# Nanobody design against an Actinomycetes CBS domain-containing protein

The target was a CBS domain-containing protein from Actinomycetes.

Target sequence: MTTCPGRSTGSPATSPLRAPPPTPPTIGRRLRHDVATVGPQEPIARARARMASSGYRVALVITADDVLLGRLRADIFDGDPDSAAAAVDLDRPVAEVMEPGPSTLRPHETTATVRARLQDRGLTYALVTDPDGRLLGTVHRGDL

Starting nanobody, numbered sequentially along the chain: EVQLVESGGGLVQAGGSLRLSCVASGITISSYANAWYRQPPGNERDWVATIVLGSTYYADSVKGRFTVSRDNAKNTLYLQMNSLEPEDTATYYCWDFRGKIWGQGTLVTVSS

All structures and binding effects described here were computed, and none was measured.

## 1. V52P and Y58R

The first candidate combined V52P and Y58R in the binder's CDR2, and its predicted binding was weaker than that of the parent, the best design so far. Neither sequence could be placed confidently on the target. Proline restricts the backbone and arginine adds charge, but their effects could not be separated.

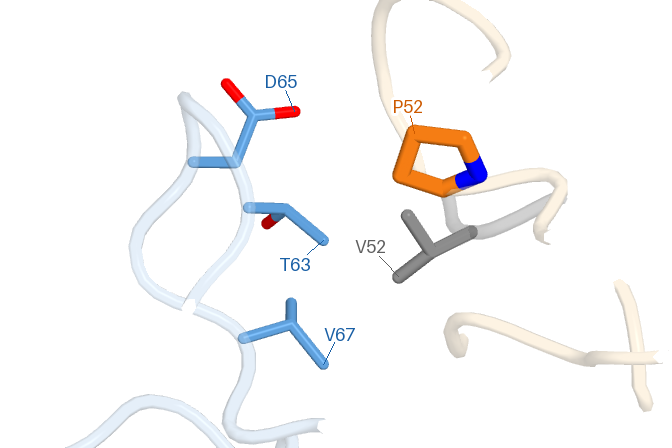
V52P near target T63, D65 and V67, with the old side chain in gray, the new one in orange and target residues in blue. Throughout, dashed lines are the polar contacts of just the one model drawn; the description keeps to bonds found in a majority of the models.

## 2. V52R

V52R alone was expected to reduce affinity. It replaced a compact hydrophobic side chain in CDR2 with a long, positively charged one. The binding position remained uncertain, so no contact could explain the result.

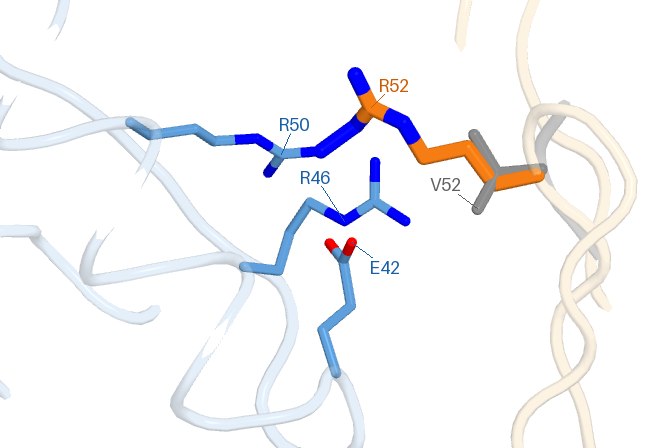
V52R with target E42, R46 and R50, the old binder overlaid on the new pose.

## 3. Y57W

With Y57W, also in CDR2, the modelled interaction got weaker. Tryptophan offered a larger aromatic surface than tyrosine, but this candidate had no reliable pose either.

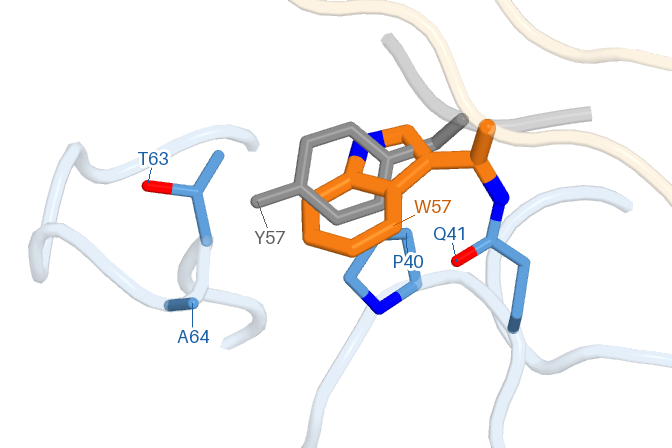
Y57W with target P40, Q41, T63 and A64.

## 4. V52F

Predicted binding was weaker for V52F. Phenylalanine kept this CDR2 position hydrophobic while adding bulk, and the complex stayed too uncertain to show what the ring did.

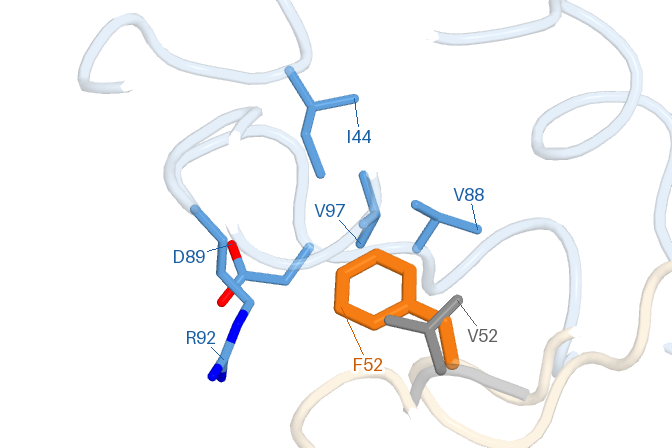
V52F with target I44, V88, D89, R92 and V97, the old binder superimposed on the new pose.

## 5. F97I

In CDR3, F97I was expected to reduce affinity. A flat aromatic ring gave way to a smaller, branched side chain, though without a dependable pose the loss could not be traced to any target residue.

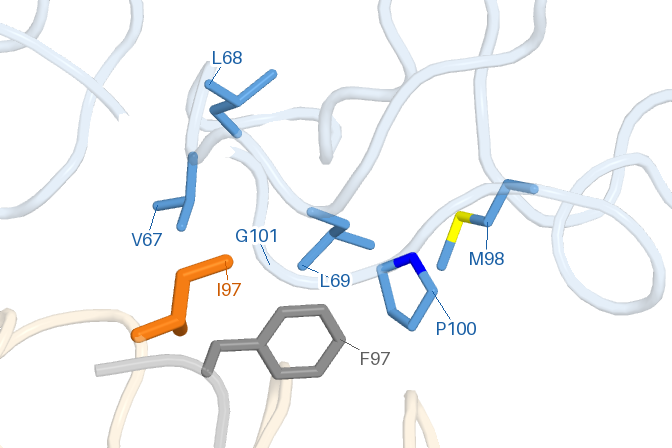
F97I with target V67, L68, L69, M98, P100 and G101.

## 6. K100Y

K100Y made the modelled interaction weaker. It exchanged a flexible, charged CDR3 side chain for a neutral aromatic one, and again left the binding position unresolved. The starting design remained the parent.

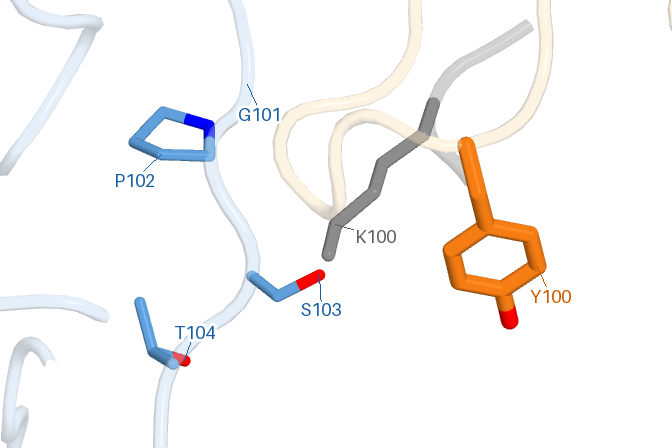
K100Y with target G101, P102, S103 and T104.

## 7. S55E and Y57L

Together, the CDR2 changes S55E and Y57L were expected to enhance affinity. A credible pose now emerged, with binder L57 resting against target loop residues P40 and Q41. Leucine suits the nonpolar surface of a proline ring. Binder E55 lay near target D65, a pairing of negative charges that would normally be unfavorable. Neither change could be credited alone, and both were carried into the new parent.

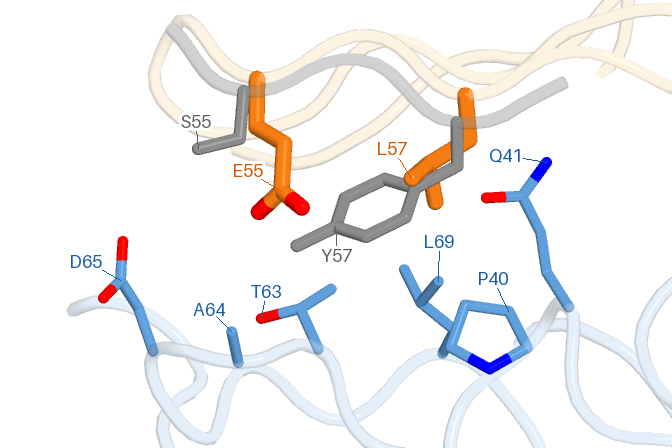
Y57L and S55E with target P40, Q41, T63, A64, D65 and L69.

## 8. L57F

Predicted binding became weaker with L57F. The parent's leucine had lain against target P40 and Q41, whereas the phenylalanine candidate could no longer be positioned with confidence. Both side chains are hydrophobic, and the contacts did not reveal why the exchange was costly.

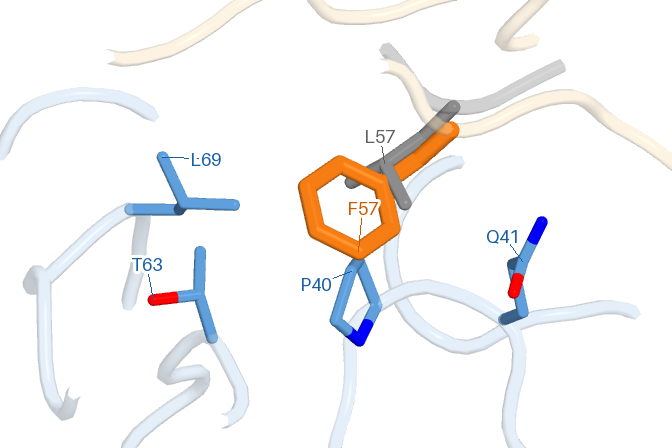
L57F with target P40, Q41, T63 and L69.

## 9. R98Q

The modelled interaction got weaker when R98Q removed a positive charge from CDR3. Binder R98 had made no consistent contact with the target in this parent, yet the pose became unreliable without it. The contacts left this unexplained, although an indirect effect on loop shape or overall charge was possible.

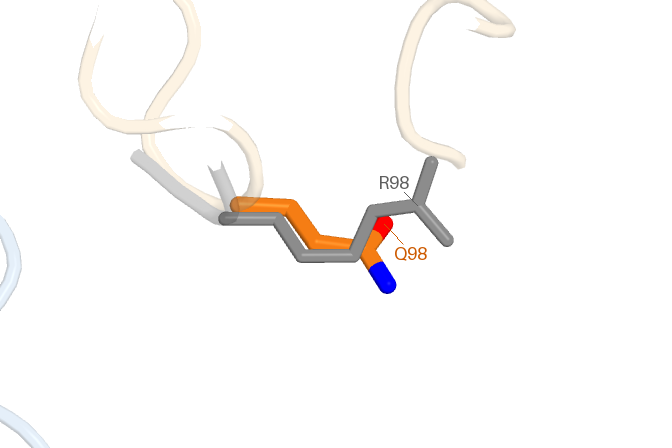
R98Q, with no target residue near enough to be drawn.

## 10. L53R

L53R in CDR2 gave stronger predicted binding. The leucine had packed against target V67. Arginine reached target loop residue D132, lying against it, forming a salt bridge and hydrogen-bonding to its backbone. A long side chain with a positive, hydrogen-donating tip suits such an acidic site, and these gains apparently outweighed the proximity of the target's positive R134. This candidate became the parent.

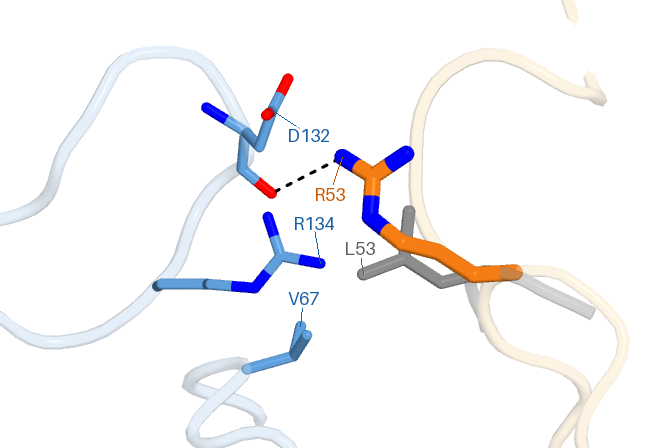
L53R with target V67, D132 and R134.

## 11. L57Y

Restoring the original tyrosine through L57Y left predicted binding about the same. Like leucine, it packed against target P40 and Q41, and it added contact with T63 and a hydrogen bond to the A64 backbone. Elsewhere, binder E44 gained a salt bridge with target R92, while binder W47 and K100 gained hydrogen bonds to target E96 and G101, respectively, through backbone atoms.

The extra contacts brought no clear benefit, so the parent kept L57. Leucine was evidently not essential in this background, and ring size alone seemed unlikely to explain the phenylalanine result.

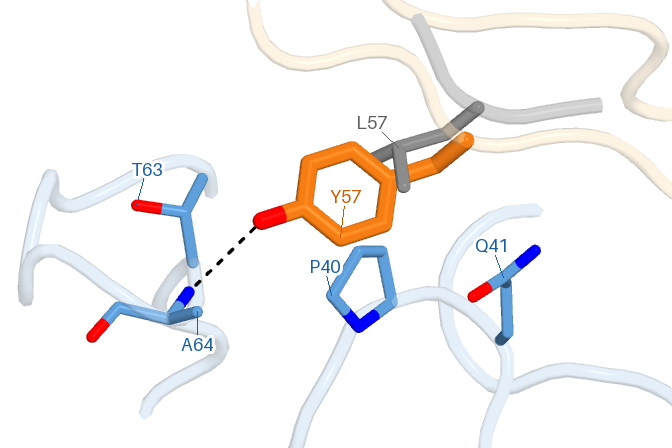
L57Y with target P40, Q41, T63 and A64.

## 12. R53S and L57G

Predicted binding was far weaker for the candidate carrying R53S and L57G. Both changes shortened CDR2 side chains, removing the arginine that paired with target D132 and the leucine that covered target P40 and Q41. No trustworthy pose remained. Losing both anchors probably accounted for the drop, but the share of each was unknown.

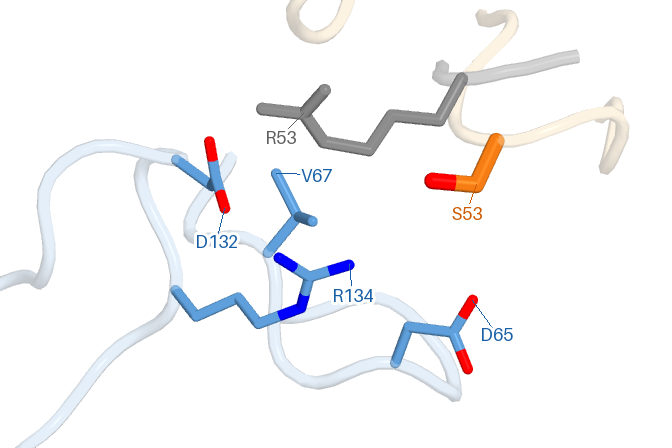
R53S with target D65, V67, D132 and R134.

## 13. A33M and R98N

A33M in CDR1, paired with R98N in CDR3, was expected to reduce affinity. Methionine packed against target strand residue L69, which alanine had only grazed. Binder R98 hydrogen-bonded to the target P131 backbone in this parent, whereas the shorter asparagine found no lasting partner.

The wider interface shifted too. Binder Y32, W47 and V52 lost packing against target D132, P93 and V67, respectively. Binder V52 now met target L69, and binder E44 and R45 engaged target R92. The lost hydrogen bond or a rearrangement around the methionine could have caused the decline, and neither change was kept.

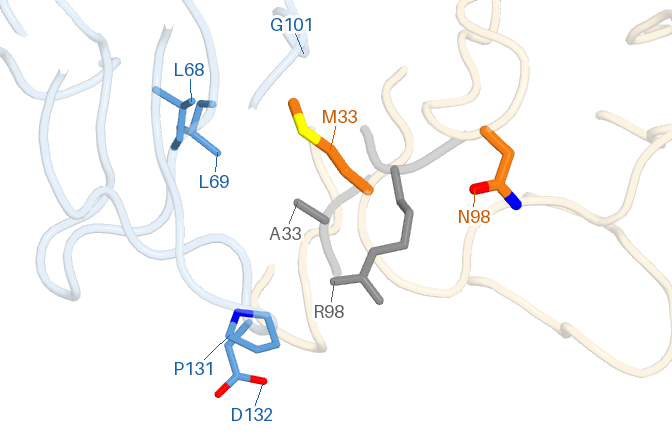
A33M and R98N with target L68, L69, G101, P131 and D132.

## 14. V52A

With V52A in CDR2, the modelled interaction got stronger. Valine had touched target T63 and V67, while alanine retained only V67. Nearby, binder T50 gained packing against target L69 and binder R53 against target V67. Binder E44 formed a salt bridge with target R92, although binder L57 lost contact with target Q41.

The smaller side chain may have let CDR2 settle more closely onto the hydrophobic V67 and L69 patch. That would fit the poorer results with arginine and phenylalanine here, though those were tried before there was a reliable pose. This candidate became the parent.

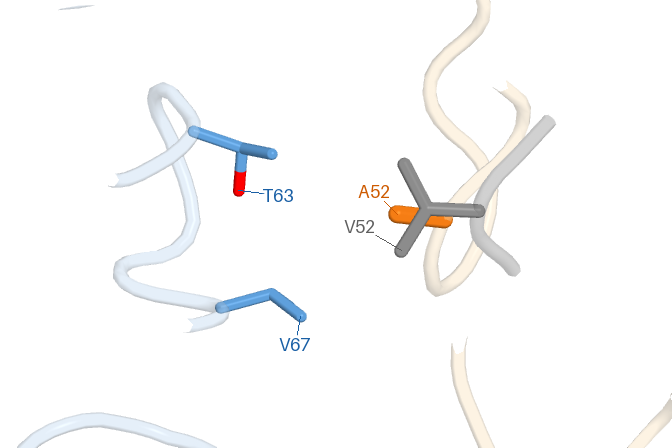
V52A with target T63 and V67.

## 15. E55K

The charge reversal E55K in CDR2 made predicted binding much weaker. In the parent, the glutamate hydrogen-bonded to the target A64 backbone despite sitting near the like-charged D65. Lysine formed a salt bridge with D65 but lost that hydrogen bond.

A carboxylate can accept a hydrogen bond from a backbone amide, which a lysine tip cannot. That bond may have positioned CDR2 better than an exposed ion pair could, so the parent retained E55.

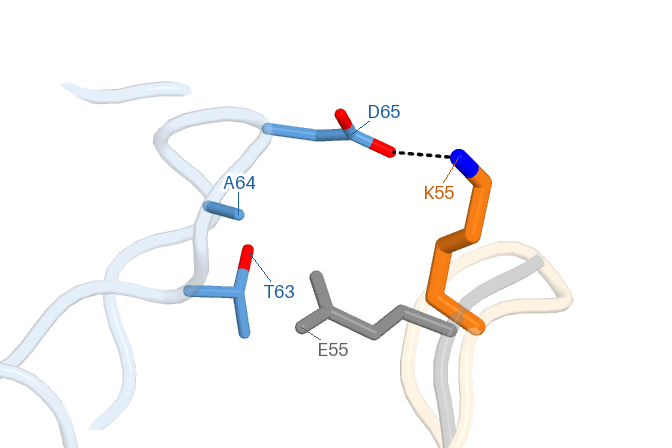
E55K with target T63, A64 and D65.

## 16. Y32N and R53E

Y32N in CDR1 and R53E in CDR2 were together expected to reduce affinity greatly. Binder Y32 had packed against target V67, D132 and G133 and hydrogen-bonded to the backbones of L68 and G133. Asparagine merely brushed that surface.

At binder position 53, glutamate lost the arginine's packing on target V67 and D132, along with the D132 salt bridge, and made only marginal contact with target D65 and R134. Binder E55 gained packing against target A64. Both changes stripped contacts from the same region, so neither could be assigned the whole loss.

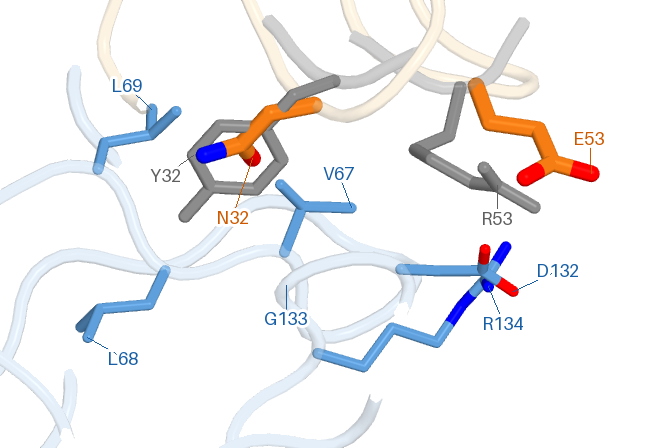
Y32N and R53E with target V67, L68, L69, D132, G133 and R134.

## The best design and what the target favors

The best design was candidate 14, carrying V52A, L53R, S55E and Y57L, all in CDR2. Its predicted binding was far stronger than that of the starting nanobody, and its interface was modelled with moderate confidence.

Final sequence: EVQLVESGGGLVQAGGSLRLSCVASGITISSYANAWYRQPPGNERDWVATIARGETLYADSVKGRFTVSRDNAKNTLYLQMNSLEPEDTATYYCWDFRGKIWGQGTLVTVSS

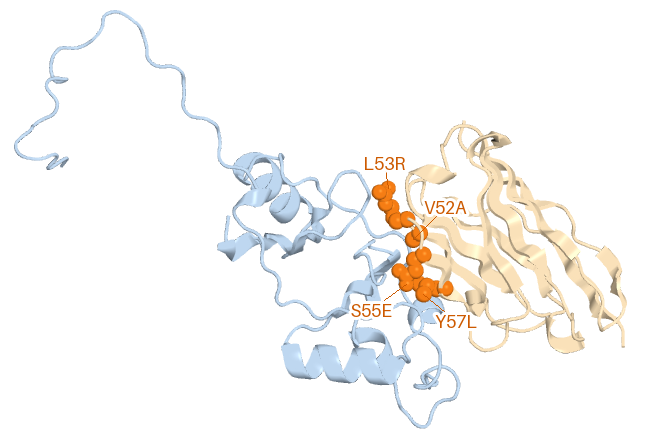
The final complex, with the target in pale blue, the binder in pale orange and side chains that differ from the start as orange spheres.

The predictions favored a binder that covered target V67 and L69 while making polar contacts with the surrounding loops. In CDR2, this meant a small side chain at 52, arginine at 53 to pair with target D132, and glutamate at 55 to hydrogen-bond to the target A64 backbone. Leucine or tyrosine served at 57, against target P40.

Outside CDR2, the favored design kept aromatic Y32 against target V67, D132 and G133, and F97 against target L69, M98 and P100. Binder K100 hydrogen-bonded to target G101 and S103, and both candidates that replaced binder R98 fared worse. Other contacts were never tested directly: binder W95 lay against target P100, framework Y37 and W47 met the target helix at A95 and E96, and framework E44 paired with target R92.

The predictions argued against bulky side chains at binder position 52, lysine at 55, phenylalanine or tryptophan at 57, and removing R53 together with either Y32 or L57. They favored close fit and backbone hydrogen bonds, and an added contact or a matching charge was not enough by itself.